The binder covers a largely helical surface of a PilZ domain-containing protein from Gammaproteobacteria. The surface is rich in arginine and lysine, with small polar and hydrophobic side chains in between. All structures and binding effects here are computed predictions and may be mistaken.

Target sequence: MSIDQERRDFFRIEDEVTMQLTPQSAPVGNDTSPVDQLDSSLPEEFIILNQLRKLDNDSVQLMRSIQDKHRDIAQYFKTQNDKFELLSRYIANQLKDNFKLHQVNISGSGLKFHDSKDYPVNSNWHLKLLLYPDCYGFYCQTKVIQCEPKDKGFDVTLEFTNINTHDQDELVKHITRLQSQKLRKERLGH

Starting binder: MSDDYLLNDYDYEPLPGDRFEVGAFLRKGKERLQFVEIDMPATSDDPDELVDIALDLARERLRNQ

Predicted complex (target, then binder):
Amino acid sequence: MSIDQERRDFFRIEDEVTMQLTPQSAPVGNDTSPVDQLDSSLPEEFIILNQLRKLDNDSVQLMRSIQDKHRDIAQYFKTQNDKFELLSRYIANQLKDNFKLHQVNISGSGLKFHDSKDYPVNSNWHLKLLLYPDCYGFYCQTKVIQCEPKDKGFDVTLEFTNINTHDQDELVKHITRLQSQKLRKERLGH
Amino acid sequence: MSDDYLLNDYDYEPLPGDRFEVGAFLRKGKERLQFVEIDMPATSDDPDELVDIALDLARERLRNQ
Repeated sequence: MSIDQERRDFFRIEDEVTMQLTPQSAPVGNDTSPVDQLDSSLPEEFIILNQLRKLDNDSVQLMRSIQDKHRDIAQYFKTQNDKFELLSRYIANQLKDNFKLHQVNISGSGLKFHDSKDYPVNSNWHLKLLLYPDCYGFYCQTKVIQCEPKDKGFDVTLEFTNINTHDQDELVKHITRLQSQKLRKERLGH
Repeated sequence: MSDDYLLNDYDYEPLPGDRFEVGAFLRKGKERLQFVEIDMPATSDDPDELVDIALDLARERLRNQ
């Protein structure tokens, strides 16, 4: 296992994301089957976007190799990939009715947001998150580590407690790109 | 030979002053993902030619670190 330094030193950045939080491991009455609720709550749209992004990542090097030798063939596949990107944006737009847009401060290890709802410290929540512009959707388990009154609501801090390596890589790449874009805009006078 | 930095993902952007920038994520074997930015002159109208040049530069930079 890598040392904790990587998780503690993740950069945080402001972003606008679509997200949904649902309680984890809260049995209803004497019913003891909360785990099945987790699996059944994943929207098909979310799963499809996750799988499409994984396939894209698996093929990036192959596409550059094809382009080196067969530029016309590579251009044809780029056109097909553009079609899939359009469809991905349509699929993501279907999620808007089921998810809320949030301004967040996000890192590879956690997320901070403002909400009108009080979230008990140490409570566990399933997080479904959609990142823009690539429309990459992932989900993970989180724990509330801080919930502080501020203005007309609460500043809530989540720690990701179970995130797979692929999704964490994608999140870190997303944050890295945002940081790079922000620094570039500062050099160009924004 | 065959143990080189493989492209994981990239993006690019034309910049003012006929510049071109590529951000590339590269990985060698099972090591952690590396990010390299290459800022170069936009010497071609074809962004894929510029990306190819930038990716070669990015790999060379990582090989020499």

The binder has 65 residues and meets the target with three strands, a helix and nearby loops. Each variant carries one or more swaps in the binder and is compared with the baseline, the best design so far.

The D9E, D46L variant probably binds far less strongly, and no reliable pose emerges. In the baseline, strand 1's D9 forms salt bridges with target R53, K173 and R177, while loop residue D46 pairs with target R71. Glutamate keeps the charge but lengthens the reach, and leucine removes the charge. Either could be responsible.

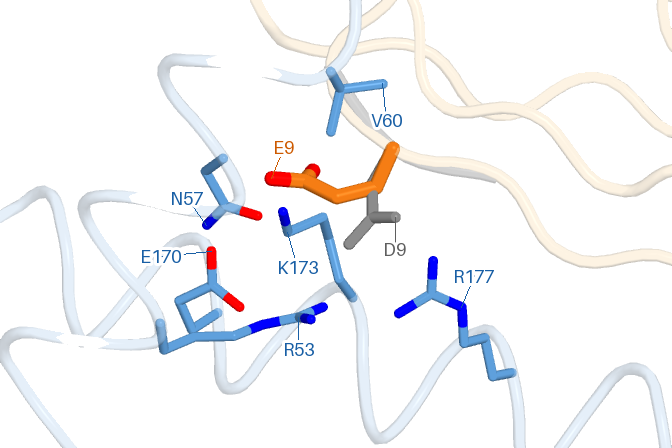
D9E near target R53, K173 and R177, with the variant laid onto the earlier pose (old side chain gray, new orange, target residues blue). Dashes in these pictures mark polar contacts in a single prediction; the description keeps to bonds found in a majority of the models.

With Y10W, F35Q and D48Y applied, binding is presumably much reduced, again without a dependable pose. Y10 in strand 1 lies against target V60 and R64, F35 in strand 3 rests on target T176, and D48 in the helix pairs with target R64 and K78. Added bulk at 10 or 48 may crowd the area around R64, but the swaps cannot be separated.

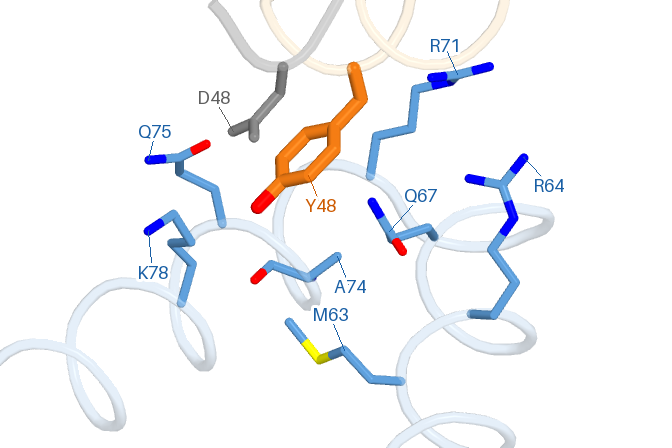
D48Y with target R64, Q67, R71 and K78.

Following F35Y, the modelled complex is about equally stable. Tyrosine rests on target T176 just as phenylalanine does, and its hydroxyl appears to add nothing. The baseline keeps F35.

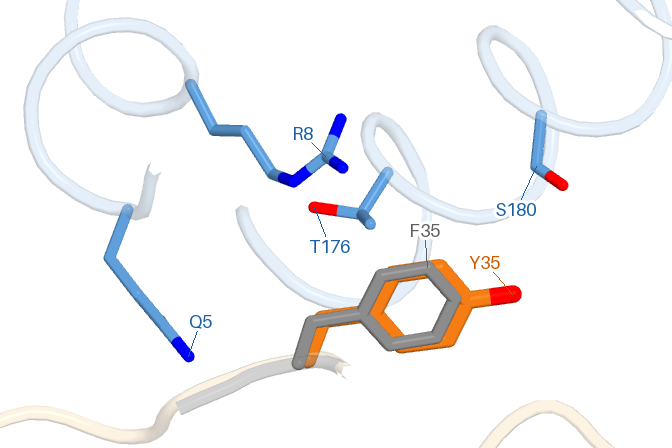
F35Y with target T176 and S180.

If you make L7F and Y10F, predicted binding goes down. These strand 1 residues still cover target V60 and R64, and F7 also leans on target Q61. However, losing the tyrosine hydroxyl removes a hydrogen bond to R64, and binder R59 loses its bond to Q61. The extra packing seemingly fails to pay for those polar contacts.

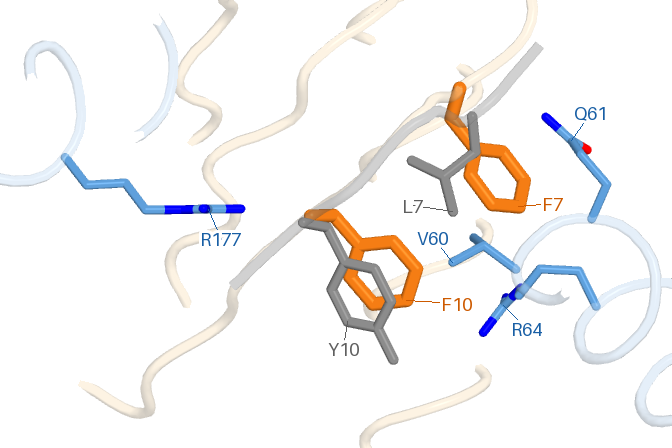
L7F and Y10F with target V60, Q61 and R64.

The F25L, E37I variant probably binds much less strongly and cannot be placed with confidence. The baseline's F25 ring, in strand 2, spreads over target K173, T176 and R177, and E37, in strand 3, hydrogen-bonds to target S180. Leucine offers less surface and isoleucine cannot make that bond, so both swaps are suspects.

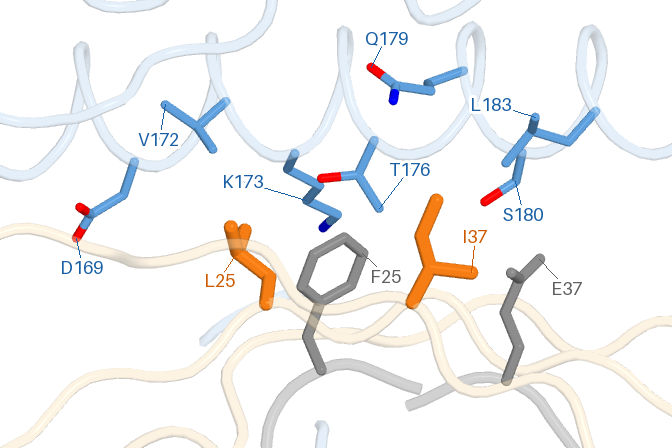
F25L and E37I with target K173, T176, Q179 and S180.

With L15F applied, binding is presumably maintained. In strand 1, leucine lies against target R184, and phenylalanine also reaches target L188. The wider contact brings no clear gain, so L15 stays.

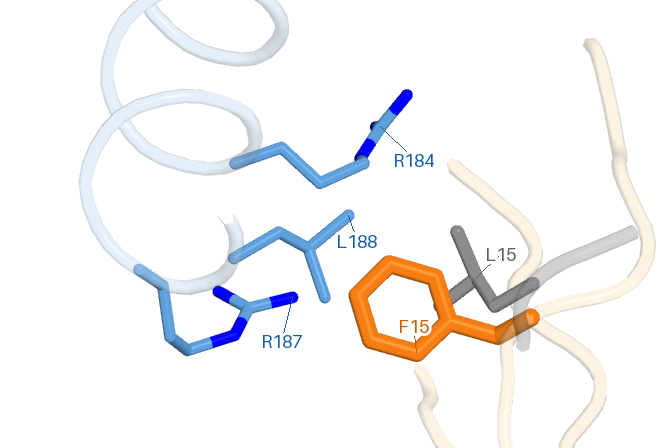
L15F with target R184, R187 and L188.

Following D9R, the complex is predicted to be far less stable, with no trustworthy pose. A positive side chain replaces the acid that pairs with target R53, K173 and R177, making repulsion a likely cause.

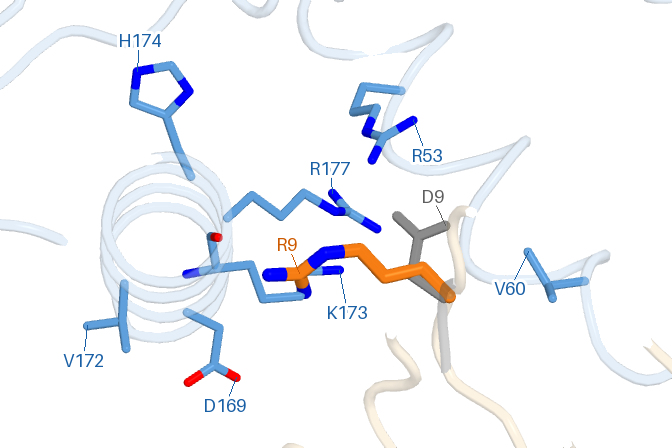
D9R near target R53, K173 and R177, with the variant laid onto the earlier pose.

If you make R32E, E37D and D46V, computed binding goes down. Loop position 32 has no lasting target contact either way. The shorter D37 only grazes target S180 and R184, losing the hydrogen bond to S180, and V46 gives up the salt bridge to target R71. The pose shifts and binder Y10 leaves target R64, so the cost may be spread across the interface.

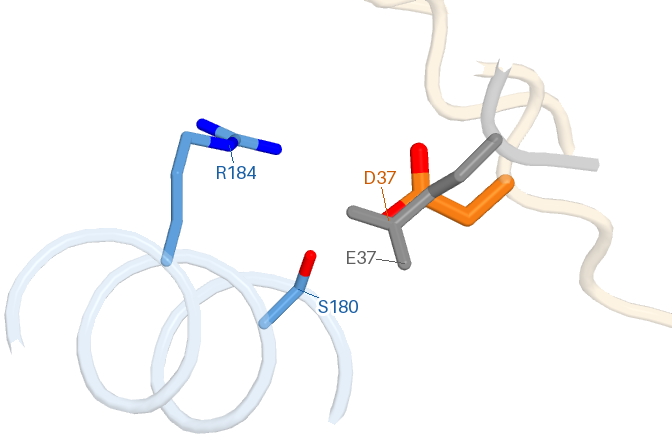
E37D with target S180 and R184.

The D9Q, F25L, D52E variant probably binds far more weakly, and its pose is unresolved. It neutralizes the acid facing target K173, removes the ring over target T176, and lengthens the helix residue that pairs with target R64 close to the like-charged target D68. Both variants containing F25L fare badly, though neither isolates it.

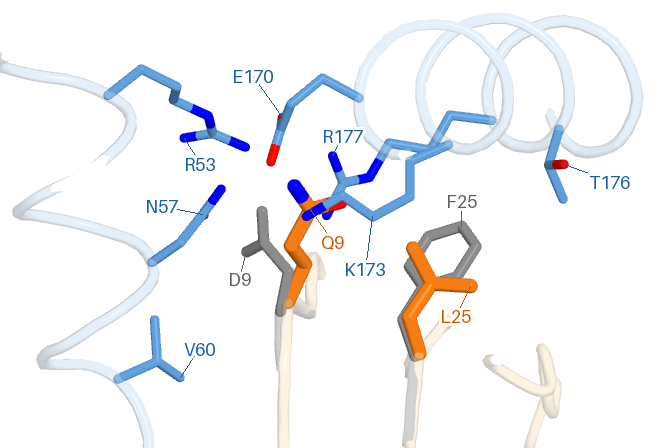
D9Q and F25L near target K173, T176 and R177, with the variant laid onto the earlier pose.

With F35A, E37I and D48N applied, binding is presumably enhanced. Alanine still touches target T176. I37 trades the hydrogen bond to target S180 for packing against T176, Q179 and S180, while binder E21 picks up a bond to S180. N48 stays against target Q67 without the old salt bridges. Elsewhere, binder R32 meets target F10, and binder D9 settles against target K173, letting go of R53 and R177.

A smaller residue at 35 may leave room for isoleucine, though no single swap can take the credit. The result also casts more suspicion on F25L in the earlier pairing with E37I. This variant becomes the baseline.

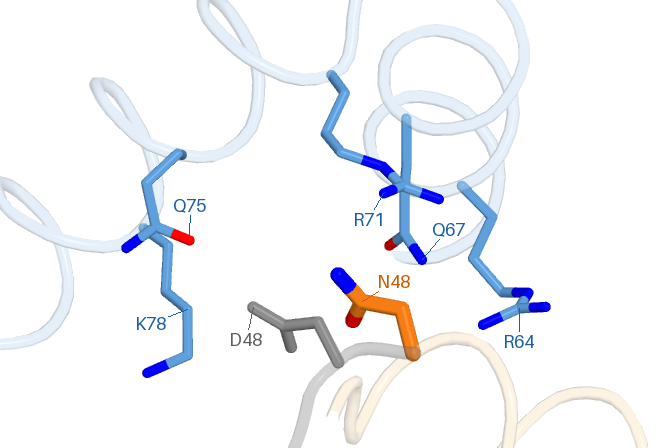
D48N with target R64, Q67, R71 and K78.

Following N8S and D11E, the modelled complex is more stable. In strand 1, serine gives up asparagine's hydrogen bonds to target N57 and K173 and merely brushes target V60. E11 keeps the salt bridge to target R177 and now also lies along that side chain. Binder Y12 gains contact with target K78, and binder I37 with target L183. The added packing may outweigh the lost bonds, and both swaps join the baseline.

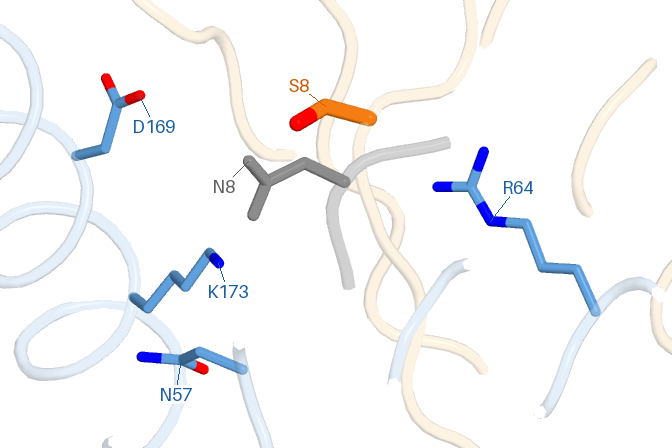
N8S with target N57, R64 and K173.

If you make E21D and N48G, predicted binding drops sharply and no convincing pose remains. E21, in strand 2, links target S180 and R184, while N48 lies against target Q67 and R71. Aspartate shortens the first side chain, and glycine removes the second and may loosen the binder's helix.

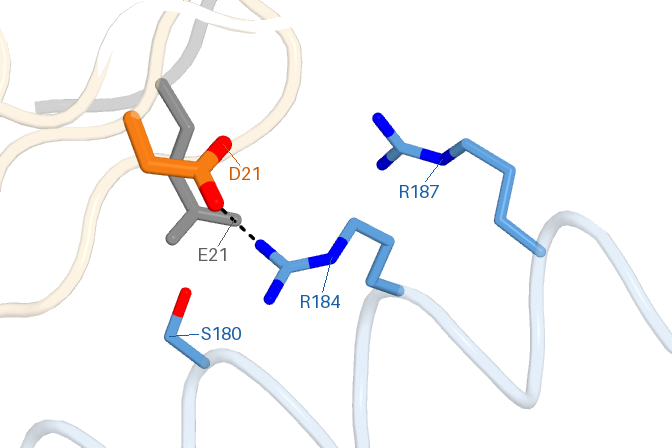
E21D, from the variant with N48G, with target S180, R184 and R187.

The variant with E21D alone probably binds far less strongly, also without a reliable pose. This swap is therefore enough to account for the preceding result. The charge is unchanged, which suggests that glutamate's extra methylene is needed to reach both target S180 and R184.

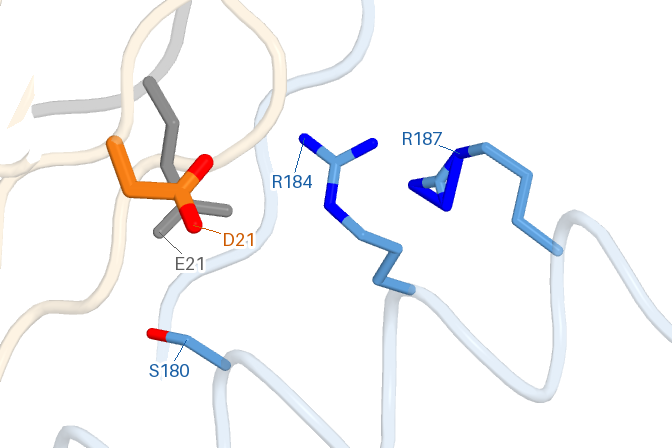
E21D on its own, with target S180, R184 and R187.

With S8Y, L15D and L33M applied, binding is presumably greatly reduced. Y8 gains a hydrogen bond to target E170 and contact with target K173, and M33, in a loop, adds target V172 to its contacts with D169 and K173. But D15 no longer holds target R184, despite the opposite charge, and binder Y12 leaves target K78. Lost hydrophobic cover at 15 is a plausible cause, given that phenylalanine is tolerated there.

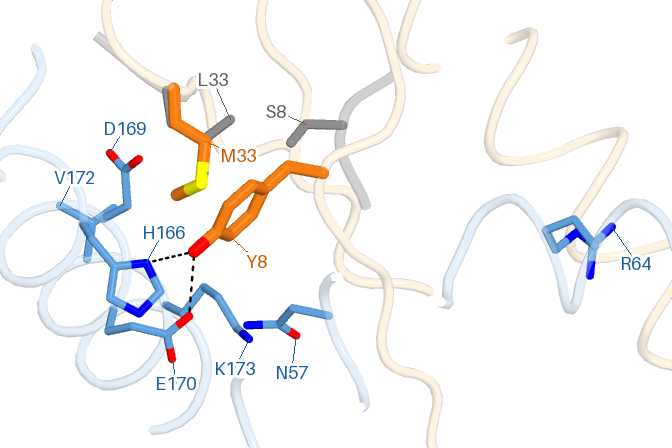
L33M and S8Y with target D169, E170, V172 and K173.

Following E31G, the complex is predicted to be more stable. Neither residue makes a lasting target contact, so the contacts do not explain the gain. Glycine may help the binder's loop turn. The swap is carried forward.

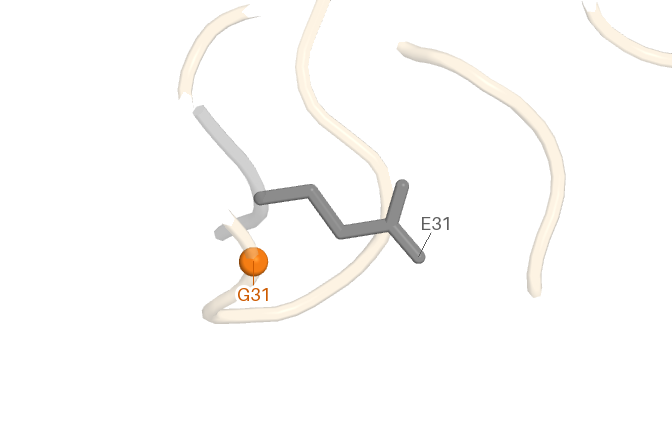
E31G, with no target residue close enough to be drawn.

If you make F25M, expected binding goes down steeply. Methionine touches the same target residues, K173 and T176, so the contacts alone do not account for the drop. A flat, rigid ring may fit this patch or brace the binder's sheet better than an aliphatic chain, which would also fit the F25L results.

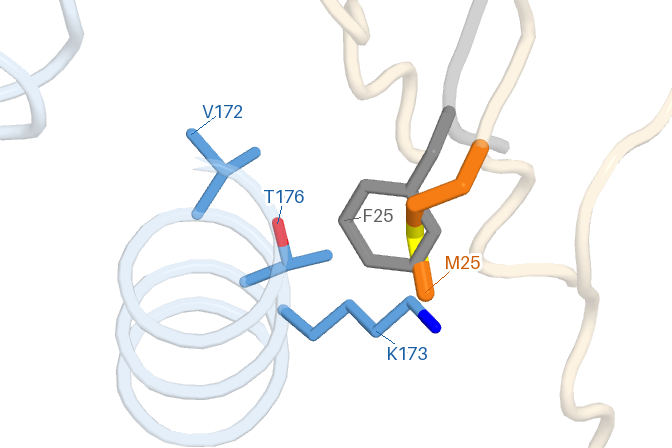
F25M with target V172, K173 and T176.

The E21I, R32M, A35N variant probably binds much less strongly. I21 sits against target S180 and L183 but can form neither the hydrogen bond to S180 nor the salt bridge to target R184. M32 keeps the contact with target F10, and N35 touches target V172 and hydrogen-bonds to T176. Binder D9 and L33 both lose their packing against target K173. Given E21D, losing the glutamate is the leading suspect, although the other swaps may contribute.

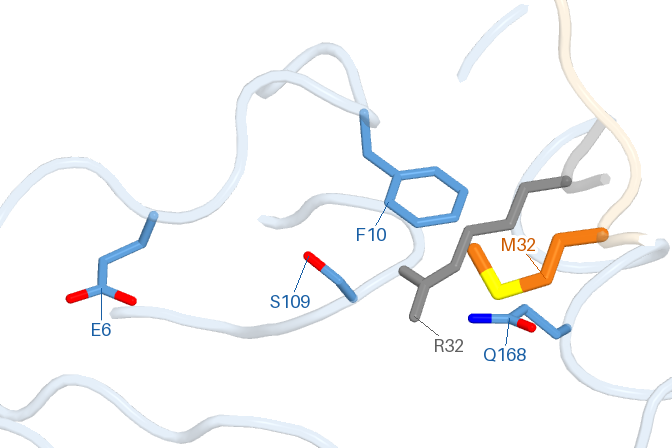
R32M with target E6, F10 and Q168.

The best design overall carries N8S, D11E, E31G, F35A, E37I and D48N. It has a confidently modelled interface and is predicted to bind far better than the starting binder.

Final binder: MSDDYLLSDYEYEPLPGDRFEVGAFLRKGKGRLQAVIIDMPATSDDPNELVDIALDLARERLRNQ

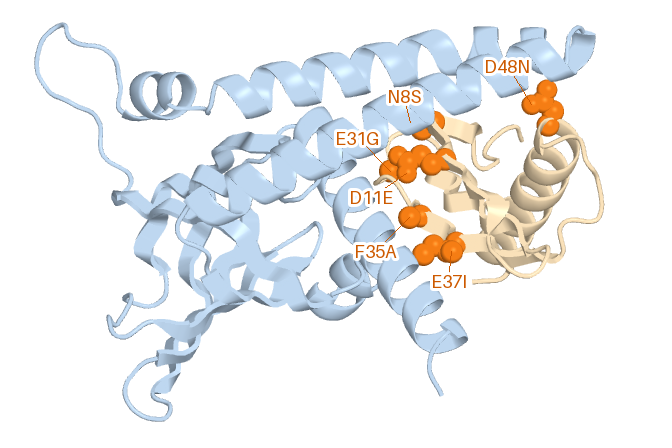
The whole final complex, with the target pale blue, the binder pale orange and side chains that differ from the start as orange spheres.

The predictions favor a binder that combines well-placed acids with close packing along the target helix running from D169 to R187. The clearest preferences are binder E21, long enough to link target S180 and R184, and binder F25, whose ring covers target K173 and T176. Binder D9 faces target K173, and every variant that replaces it fares badly, though only arginine is tested alone. Binder E11, E13, R27, D39 and D52 supply further salt bridges to target R177, R184, D169, R187 and R64, respectively.

Position 15 takes leucine or phenylalanine against target R184. A small residue at 35, isoleucine at 37 and asparagine at 48 are favored as a set, as are serine at 8 and glutamate at 11. Glycine is preferred in the loop at 31. The predictions argue against a positive charge at 9, a shorter acid at 21, methionine at 25 and, less certainly, leucine at 25 or an acid at 15. Extra contacts alone are a poor guide, since several variants add them with no predicted gain in binding.